# Mutating a nanobody against a Bacillaceae DUF2513 protein

The starting design is a nanobody modelled against a DUF2513 domain-containing protein from Bacillaceae, with its three binding loops (CDRs) gathered around one target loop and the neighbouring strands. Every structure and effect on binding here is computed by a prediction model, not measured.

Target: MKREMDLIKTILLYLEANARPDKWIRGLNVEGYTEDQVYYHIKLLTETRLIEGRDAGIDQYFMWYASTLTWEGHEFLESIRNEAVWNKIQEIVKDKGGSISMEVLKSLAIKVSESLFLS

Starting nanobody: QVQLVESGGGSAQPGGSLRLSCAVSGSTDGIVVAGWFRQAPGKQRELVARIPRGNGKINYADSVKGRFTISRDNGWNTVYLQSNSLKPEDSAVYYCNVIIEDEDEDPPLSYWGQGTQVTVSS

The predicted pose of the binder on its target:
Amino acid sequence: MKREMDLIKTILLYLEANARPDKWIRGLNVEGYTEDQVYYHIKLLTETRLIEGRDAGIDQYFMWYASTLTWEGHEFLESIRNEAVWNKIQEIVKDKGGSISMEVLKSLAIKVSESLFLS
Amino acid sequence: QVQLVESGGGSAQPGGSLRLSCAVSGSTDGIVVAGWFRQAPGKQRELVARIPRGNGKINYADSVKGRFTISRDNGWNTVYLQSNSLKPEDSAVYYCNVIIEDEDEDPPLSYWGQGTQVTVSS
Repeated sequence: MKREMDLIKTILLYLEANARPDKWIRGLNVEGYTEDQVYYHIKLLTETRLIEGRDAGIDQYFMWYASTLTWEGHEFLESIRNEAVWNKIQEIVKDKGGSISMEVLKSLAIKVSESLFLS
Repeated sequence: QVQLVESGGGSAQPGGSLRLSCAVSGSTDGIVVAGWFRQAPGKQRELVARIPRGNGKINYADSVKGRFTISRDNGWNTVYLQSNSLKPEDSAVYYCNVIIEDEDEDPPLSYWGQGTQVTVSS
């Protein structure tokens, strides 16, 4: 299943706006994406420490819950909140064949944000 | 909570058809997915078909693909398995399953029916 950059940002923004301490967000729906895509990206964001999430699968059914942004998740979201920064990041990822690690993506967000602020 | 009651099992000839039904009593608002499993003697219970409430894909076991169809009514009060082109290898106890999310339940809960026997003569 492919990493969808717009879905990543949408999930982070949704959690910023809607997450509550001590509550899991369940059955998250994002228009234009399947259930499996959303769960896969929650898994991805959890494994890369941008959000607090958990595997909620049972009886062979794939399902993930999300909670809050981590500290690192907040900082990543602040870097990409600017649409010009985010568009530039996506151009760079596309030019690299779309296959860069989340750690490189995090570093890239900082660098592009700094570049645009200095201009 | 919910209770599941399967019906529509019985005997069939090879090439025949049976329509299994699963009546879901209780609140269906929390159902995220419903499915049918089966278990033959001496074998592990296996997934036959699964239908999510959301926009996920309907999933079929390779052994039944093209022959079986899972469906449900709009309220999720009944889940169906239309079983066509039956083979002796389809003989098993068929179980209905639903997975339910409840705000007070963590993790999700899995509910099973008592099963209904399907026997296809050899």

Numbering is sequential along each chain, not by an antibody scheme. Binder V33 (CDR1), R50 (CDR2) and I99 (CDR3) surround target Y61, while binder P108 rests on target A56, M63 and Y65. CDR3 also makes polar contacts with target R26, R54 and D59.

Each candidate mutates the reference, the best nanobody so far, and is compared with it.

## P to I at position 52, I to D at position 99

In CDR2, P52 grazes target E35 and Y61, while I99 in CDR3 lies against target I58 and Y61. The candidate ranks far lower and is dropped. The model cannot place it reliably. A likely cause is that aspartate brings a charge into a hydrophobic contact, though losing the proline may also matter.

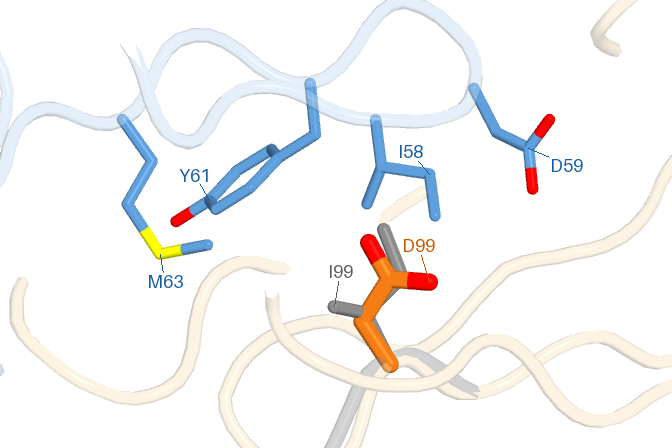
I to D at position 99, laid onto the reference pose, with the old side chain gray, the new one orange and target I58, D59, Y61 and M63 blue. Only one of the repeated predictions is pictured each time, with dashes for its possible hydrogen bonds; only those that persist from model to model count as bonds in the text.

## V to A at position 33, R to E at position 50, P to F at position 107

Binder V33 and R50 both touch target Y61, and R50 hydrogen-bonds to the target's D59 backbone. P107 only brushes target R54. By the model, this candidate is much less likely to bind, and no dependable pose emerges. Position 50 is a plausible culprit, since glutamate cannot donate arginine's hydrogen bond and may repel target D59.

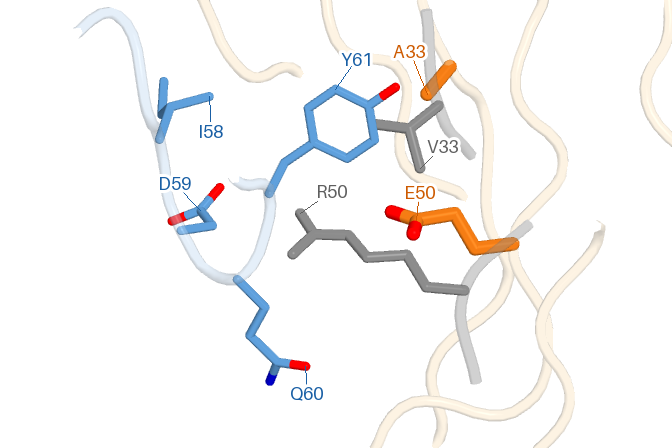
R to E at position 50 and V to A at position 33, beside target D59 and Y61.

## E to W at position 101, E to L at position 105

In CDR3, E101 leans on and hydrogen-bonds to target Y65, and the E105 backbone bonds to target R26. The ranking is essentially unchanged, so the reference stays. W101 keeps the bond and spreads over target R26, M63 and Y65, while L105 loses the backbone bond. Gain and loss may cancel.

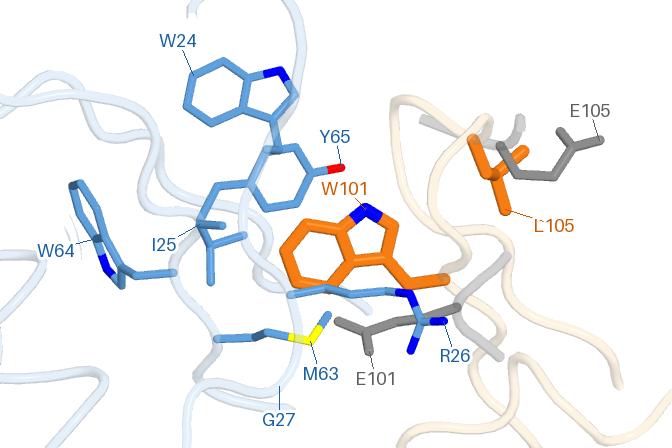
E to W at position 101 and E to L at position 105, with target R26, M63 and Y65.

## D to N at position 102, P to R at position 107

The binder's D102 backbone hydrogen-bonds to target R26, and P107 scarcely reaches target R54. The pair is predicted to strengthen binding, and this candidate becomes the reference.

N102 keeps its bond, R107 adds one to the target's D55 backbone, and binder P108 gains contact with target I58. These additions may outweigh the unfavorable closeness of two positive charges, binder R107 and target R54. Neither mutation is tested alone.

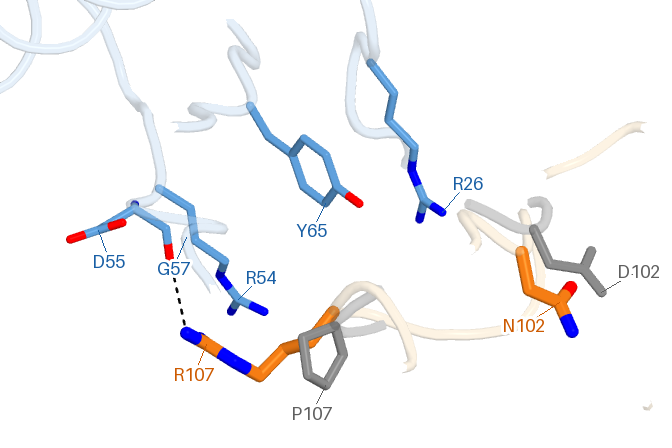
P to R at position 107 and D to N at position 102, with target R26, R54 and D55.

## G to T at position 54, N to R at position 97, N to S at position 102

G54 in CDR2 has no lasting target contact. In CDR3, N97 skims target D59 and the N102 backbone bonds to target R26. The mutations are predicted to destabilize the complex greatly and are discarded. With no reliable pose, the cause is unclear, though a long arginine may crowd the base of CDR3.

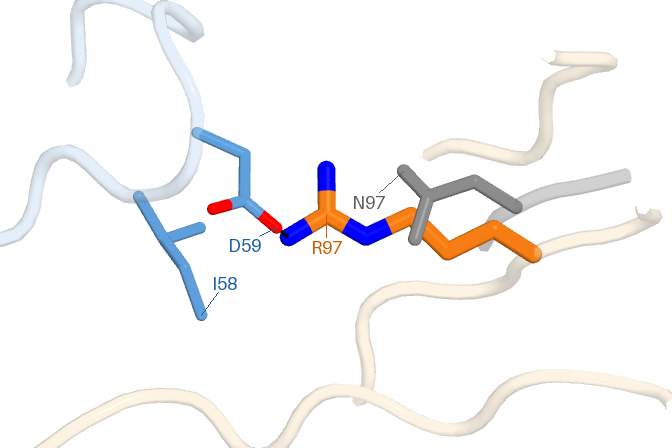
N to R at position 97, near target I58 and D59.

## G to A at position 54, N to S at position 55, E to W at position 101

Binder G54 has no steady partner, N55 lightly touches target N29, Y33 and E35, and E101 lies against target R26 and Y65, hydrogen-bonding to the latter. This candidate ranks below the reference.

A54 meets target G27, W101 covers target W24, R26 and Y65, and binder E103 gains a salt bridge to R26. However, binder N102 and E105 lose their backbone bonds to that arginine, which may cost more than the new contacts return.

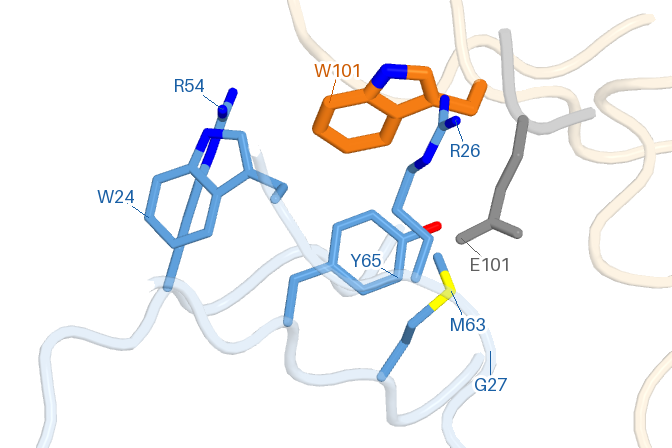
E to W at position 101, among target W24, R26 and Y65.

## P to S at position 52, N to I at position 97, N to Q at position 102

Binder P52 and N97 have only glancing contact with target Y61 and D59, respectively, and the N102 backbone bonds to target R26. Binding is predicted to weaken, so the reference stands.

S52 hydrogen-bonds to target Y61, I97 presses on target D59, and Q102 keeps the backbone bond. Binder R50, though, loses its bond to the D59 backbone, suggesting that the new contacts disturb a more valuable one.

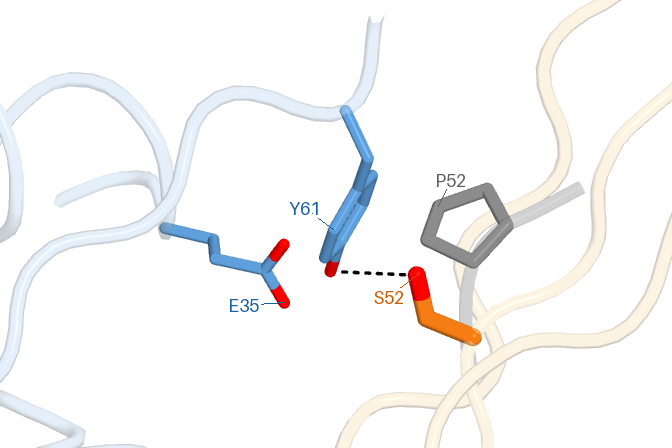
P to S at position 52, with target E35 and Y61.

## V to Y at position 33, R to L at position 50, S to K at position 110

Binder V33 and R50 flank target Y61, S110 touches target I58, and both R50 and S110 hydrogen-bond to target D59. The candidate ranks far worse. It docks differently, with Y33 on target R26, M63 and Y65, L50 on target Y61 and M63, and K110 bonded to the target's G57 backbone. Added bulk and the lost D59 bonds probably undo the original fit.

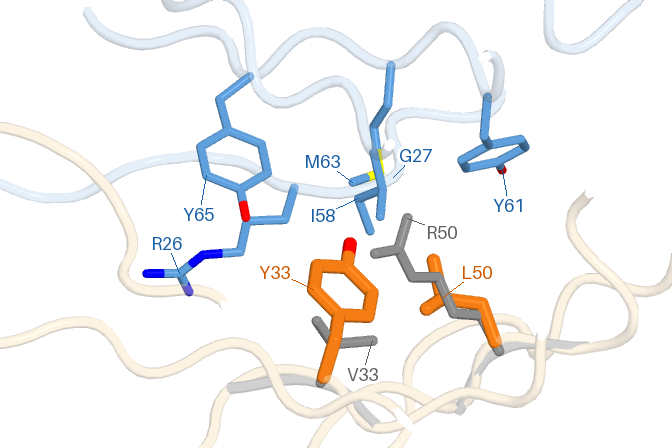
R to L at position 50 and V to Y at position 33, with the old binder laid onto the new pose near target R26, Y61, M63 and Y65.

## P to F at position 52, G to K at position 56, P to V at position 108

In CDR2, P52 grazes target Y61 and G56 grazes target E35. P108 nestles among target A56, I58, M63 and Y65. The model finds binding much less likely and settles on no trustworthy pose. Proline's ring both fills space and restrains the backbone, so replacing two prolines may loosen both loops.

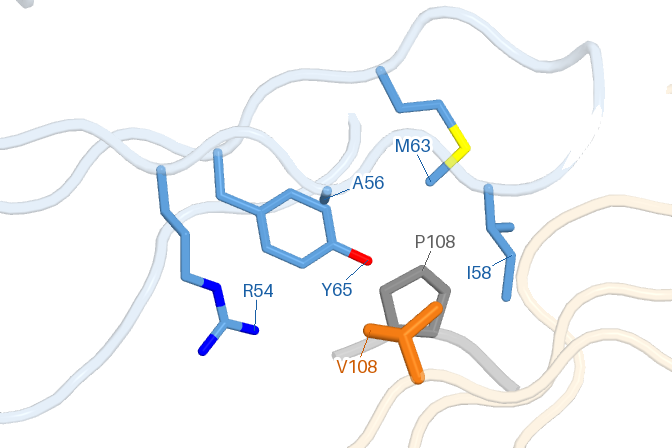
P to V at position 108, with target A56, I58, M63 and Y65.

## E to G at position 101, P to T at position 108

Binder E101 contacts target R26 and Y65, and P108 occupies the hydrophobic patch around target M63. Predicted binding weakens sharply. G101 hardly reaches target Y65, while T108 touches target I58 and M63 and hydrogen-bonds to Y65 and the A56 backbone. Those bonds may not pay for a more flexible CDR3, which has gained a glycine and lost a proline.

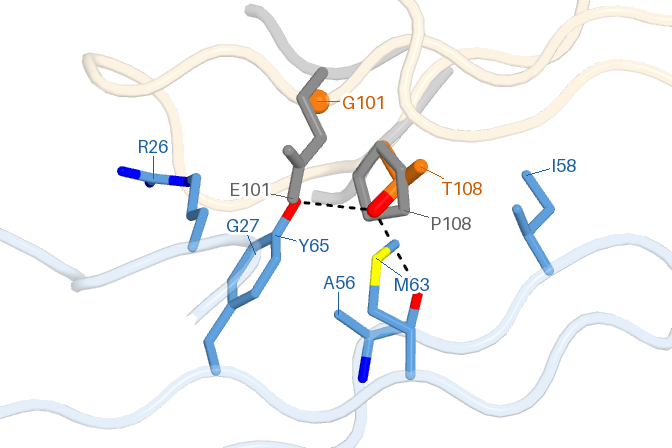
P to T at position 108 and E to G at position 101, with target R26, A56, M63 and Y65.

## G to N at position 54, N to W at position 102, P to W at position 108

Binder G54 lacks a regular partner, the N102 backbone bonds to target R26, and P108 sits on the hydrophobic patch. The result ranks far below the reference and has no convincing pose. Tryptophan is hydrophobic, but it is probably too large for the proline's place.

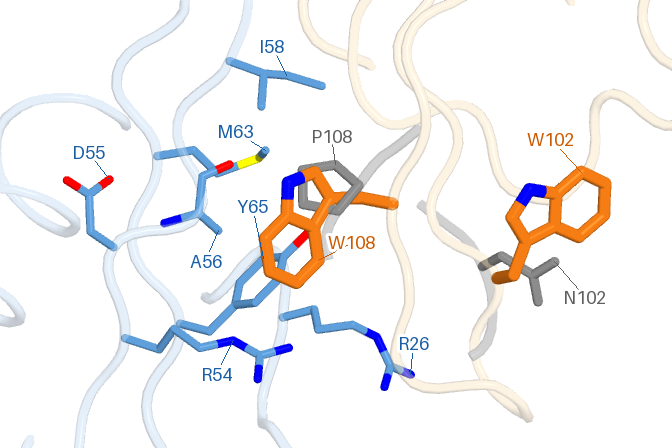
P to W at position 108 and N to W at position 102, with target R26, I58, M63 and Y65.

## E to I at position 101, E to Q at position 103

Binder E101 touches target R26 and hydrogen-bonds to target Y65, while E103 just brushes R26. Predicted binding stays about level, and neither mutation is kept. I101 rests on target R26 and M63, and Q103 hydrogen-bonds to R26 as binder N102 loses its own bond there. This looks like an even trade, and suggests position 101 needs no charge.

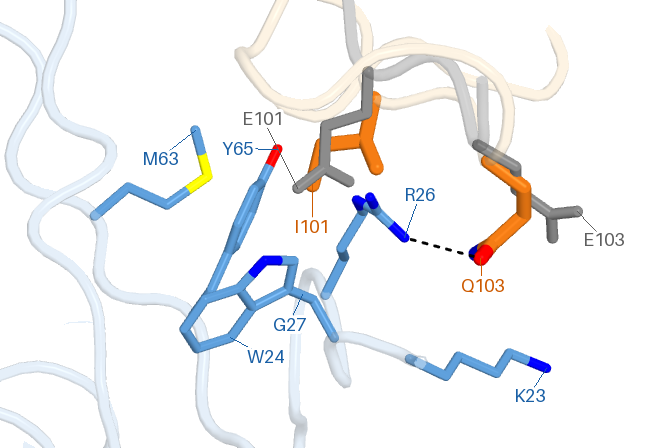
E to I at position 101 and E to Q at position 103, with target R26, M63 and Y65.

## R to Y at position 50, G to E at position 56, P to R at position 108

Binder R50 holds target Y61 and the D59 backbone, G56 skims target E35, and P108 covers the hydrophobic patch. The complex is predicted to be far less stable, and its geometry is uncertain. Each mutation could contribute: tyrosine lacks arginine's charged tip, glutamate approaches another acid, and arginine puts charge on a nonpolar surface.

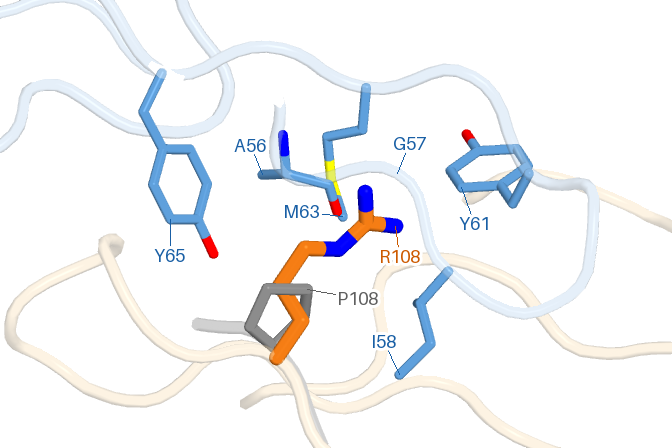
P to R at position 108, laid onto the reference pose beside target A56, I58, M63 and Y65.

## V to A at position 33, I to V at position 100, E to I at position 101

Binder V33 touches target Y61, I100 has no steady target contact, and E101 meets target R26 and Y65. This candidate ranks higher, and all three mutations pass into the reference.

A33 still touches Y61, V100 stays out of contact, and I101 lies across target R26, M63 and Y65. Binder V32 now reaches target Y61, R50 adds a bond to the target's Q60 backbone, and D106 settles against target R54. Because I101 brought no net gain alongside Q103, the smaller side chains at 33 and 100 may help the loops seat more closely.

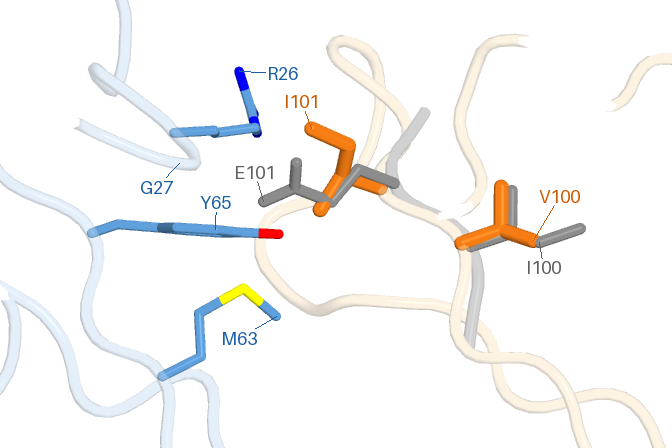
E to I at position 101 and I to V at position 100, with target R26, M63 and Y65.

## R to W at position 50, G to N at position 56, P to I at position 108

Binder R50 now bonds to the backbones of target D59 and Q60, G56 grazes target E35, and P108 remains on its patch. The candidate is far less likely to bind, by the model, which cannot place it with confidence. Tryptophan probably cannot reproduce both bonds, nor isoleucine the proline's shape.

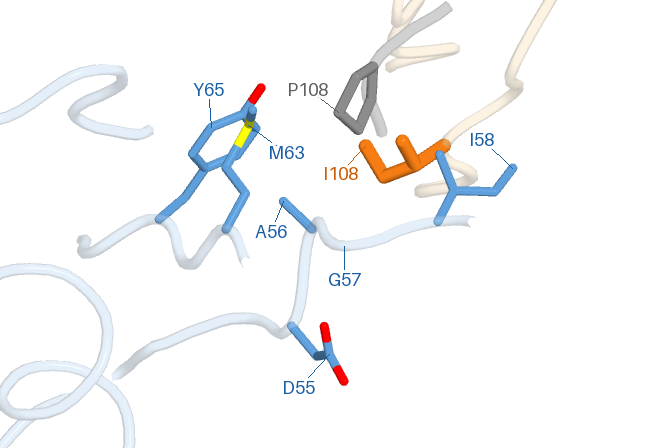
P to I at position 108, with target A56, I58, M63 and Y65.

## V to D at position 32, P to V at position 108

In CDR1, V32 rests on target Y61 and M63, while P108 contacts target A56, I58, M63 and Y65. Together the mutations rank much worse, leaving no clear pose. Burying aspartate is probably costly, but valine at 108 also appeared in an earlier steep drop, so the blame cannot be divided.

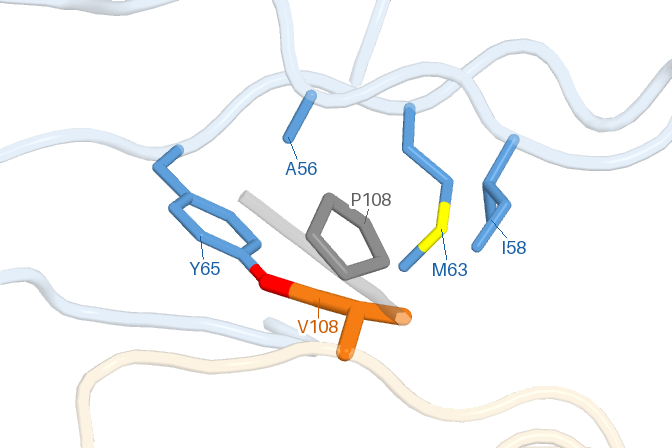
P to V at position 108, facing target A56, I58, M63 and Y65.

## V to L at position 32, D to E at position 104, E to L at position 105

Binder V32 touches target Y61 and M63, D104 has no consistent partner, and the E105 backbone bonds to target R26. The combination is predicted to stabilize the complex and becomes the reference.

L32 keeps both contacts, E104 brushes target R26, and L105 retains the backbone bond. Binder E103 gains a salt bridge to R26, and R107 meets target A56 and bonds to the G57 backbone. Meanwhile, binder I101 leaves target M63 and Y65, and P108 also leaves Y65. The benefit may come from CDR3 resettling, but no single mutation can be credited.

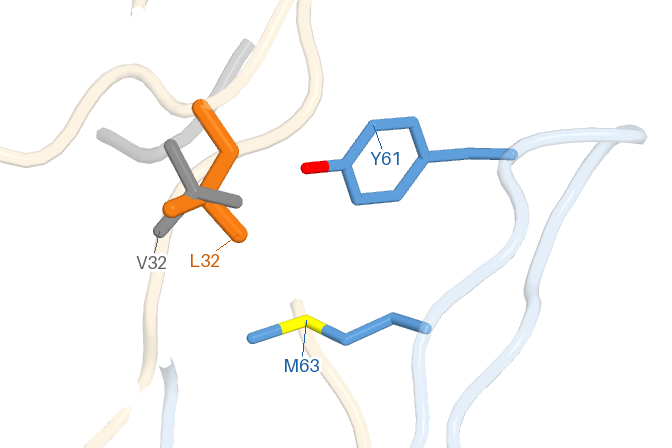
V to L at position 32, against target Y61 and M63.

## I to Y at position 99, E to Y at position 103, L to P at position 105

Binder I99 lies on target I58 and Y61. E103 and L105 hold target R26 through their backbones, with E103 adding a salt bridge. These mutations are predicted to weaken binding and are not kept.

Y99 retains its partners, but the pose shifts: binder L32 leaves target Y61, and R50 loses both bonds to the target backbone, pairing instead with target D36. Y103 merely leans on R26, and P105 loses contact. Crowding at 99 and a looser hold on R26 are both plausible causes.

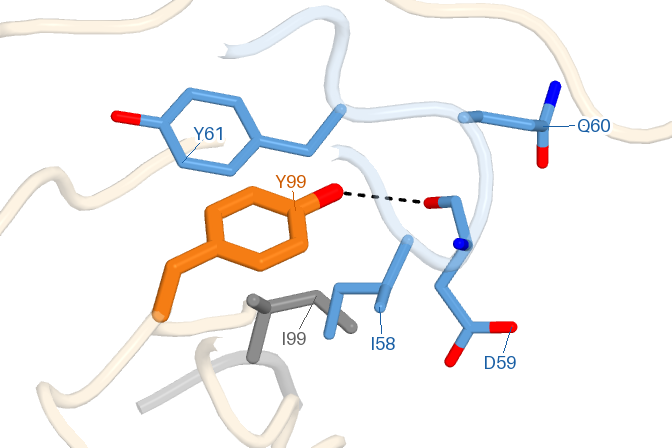
I to Y at position 99, with target I58, D59, Q60 and Y61.

## The final design and what this target wants

The best design is the reference carrying L32, A33, V100, I101, N102, E104, L105 and R107. It ranks far higher than the start, and the model is confident in its interface.

Final nanobody: QVQLVESGGGSAQPGGSLRLSCAVSGSTDGILAAGWFRQAPGKQRELVARIPRGNGKINYADSVKGRFTISRDNGWNTVYLQSNSLKPEDSAVYYCNVIVINEELDRPLSYWGQGTQVTVSS

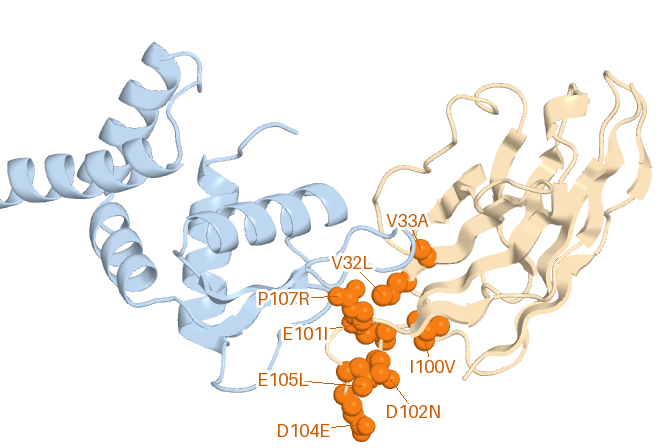
The whole final complex, with the target pale blue, the binder pale orange and side chains that differ from the start as orange spheres.

The predictions favor small or medium hydrophobic side chains around target I58, Y61 and M63, supplied by binder L32, A33, I99 and P108. They also favor arginine at 50, bonding to the backbone of target D59 and Q60. Every candidate replacing R50 or P108 ranks far lower, although each carries other mutations too.

Around this core, the favored contacts are mostly polar. Target R26 is held by the binder backbone at 102, 103 and 105, with I101 alongside, and the acidic binder residues E103 and D106 pair with target R26 and R54. Binder N55, R107 and S110 add hydrogen bonds to target loops.

The predictions argue against charge or large aromatic rings in the hydrophobic core, against loosening CDR3, and against adding contacts at the expense of several established hydrogen bonds or of R50's hold on the target loop.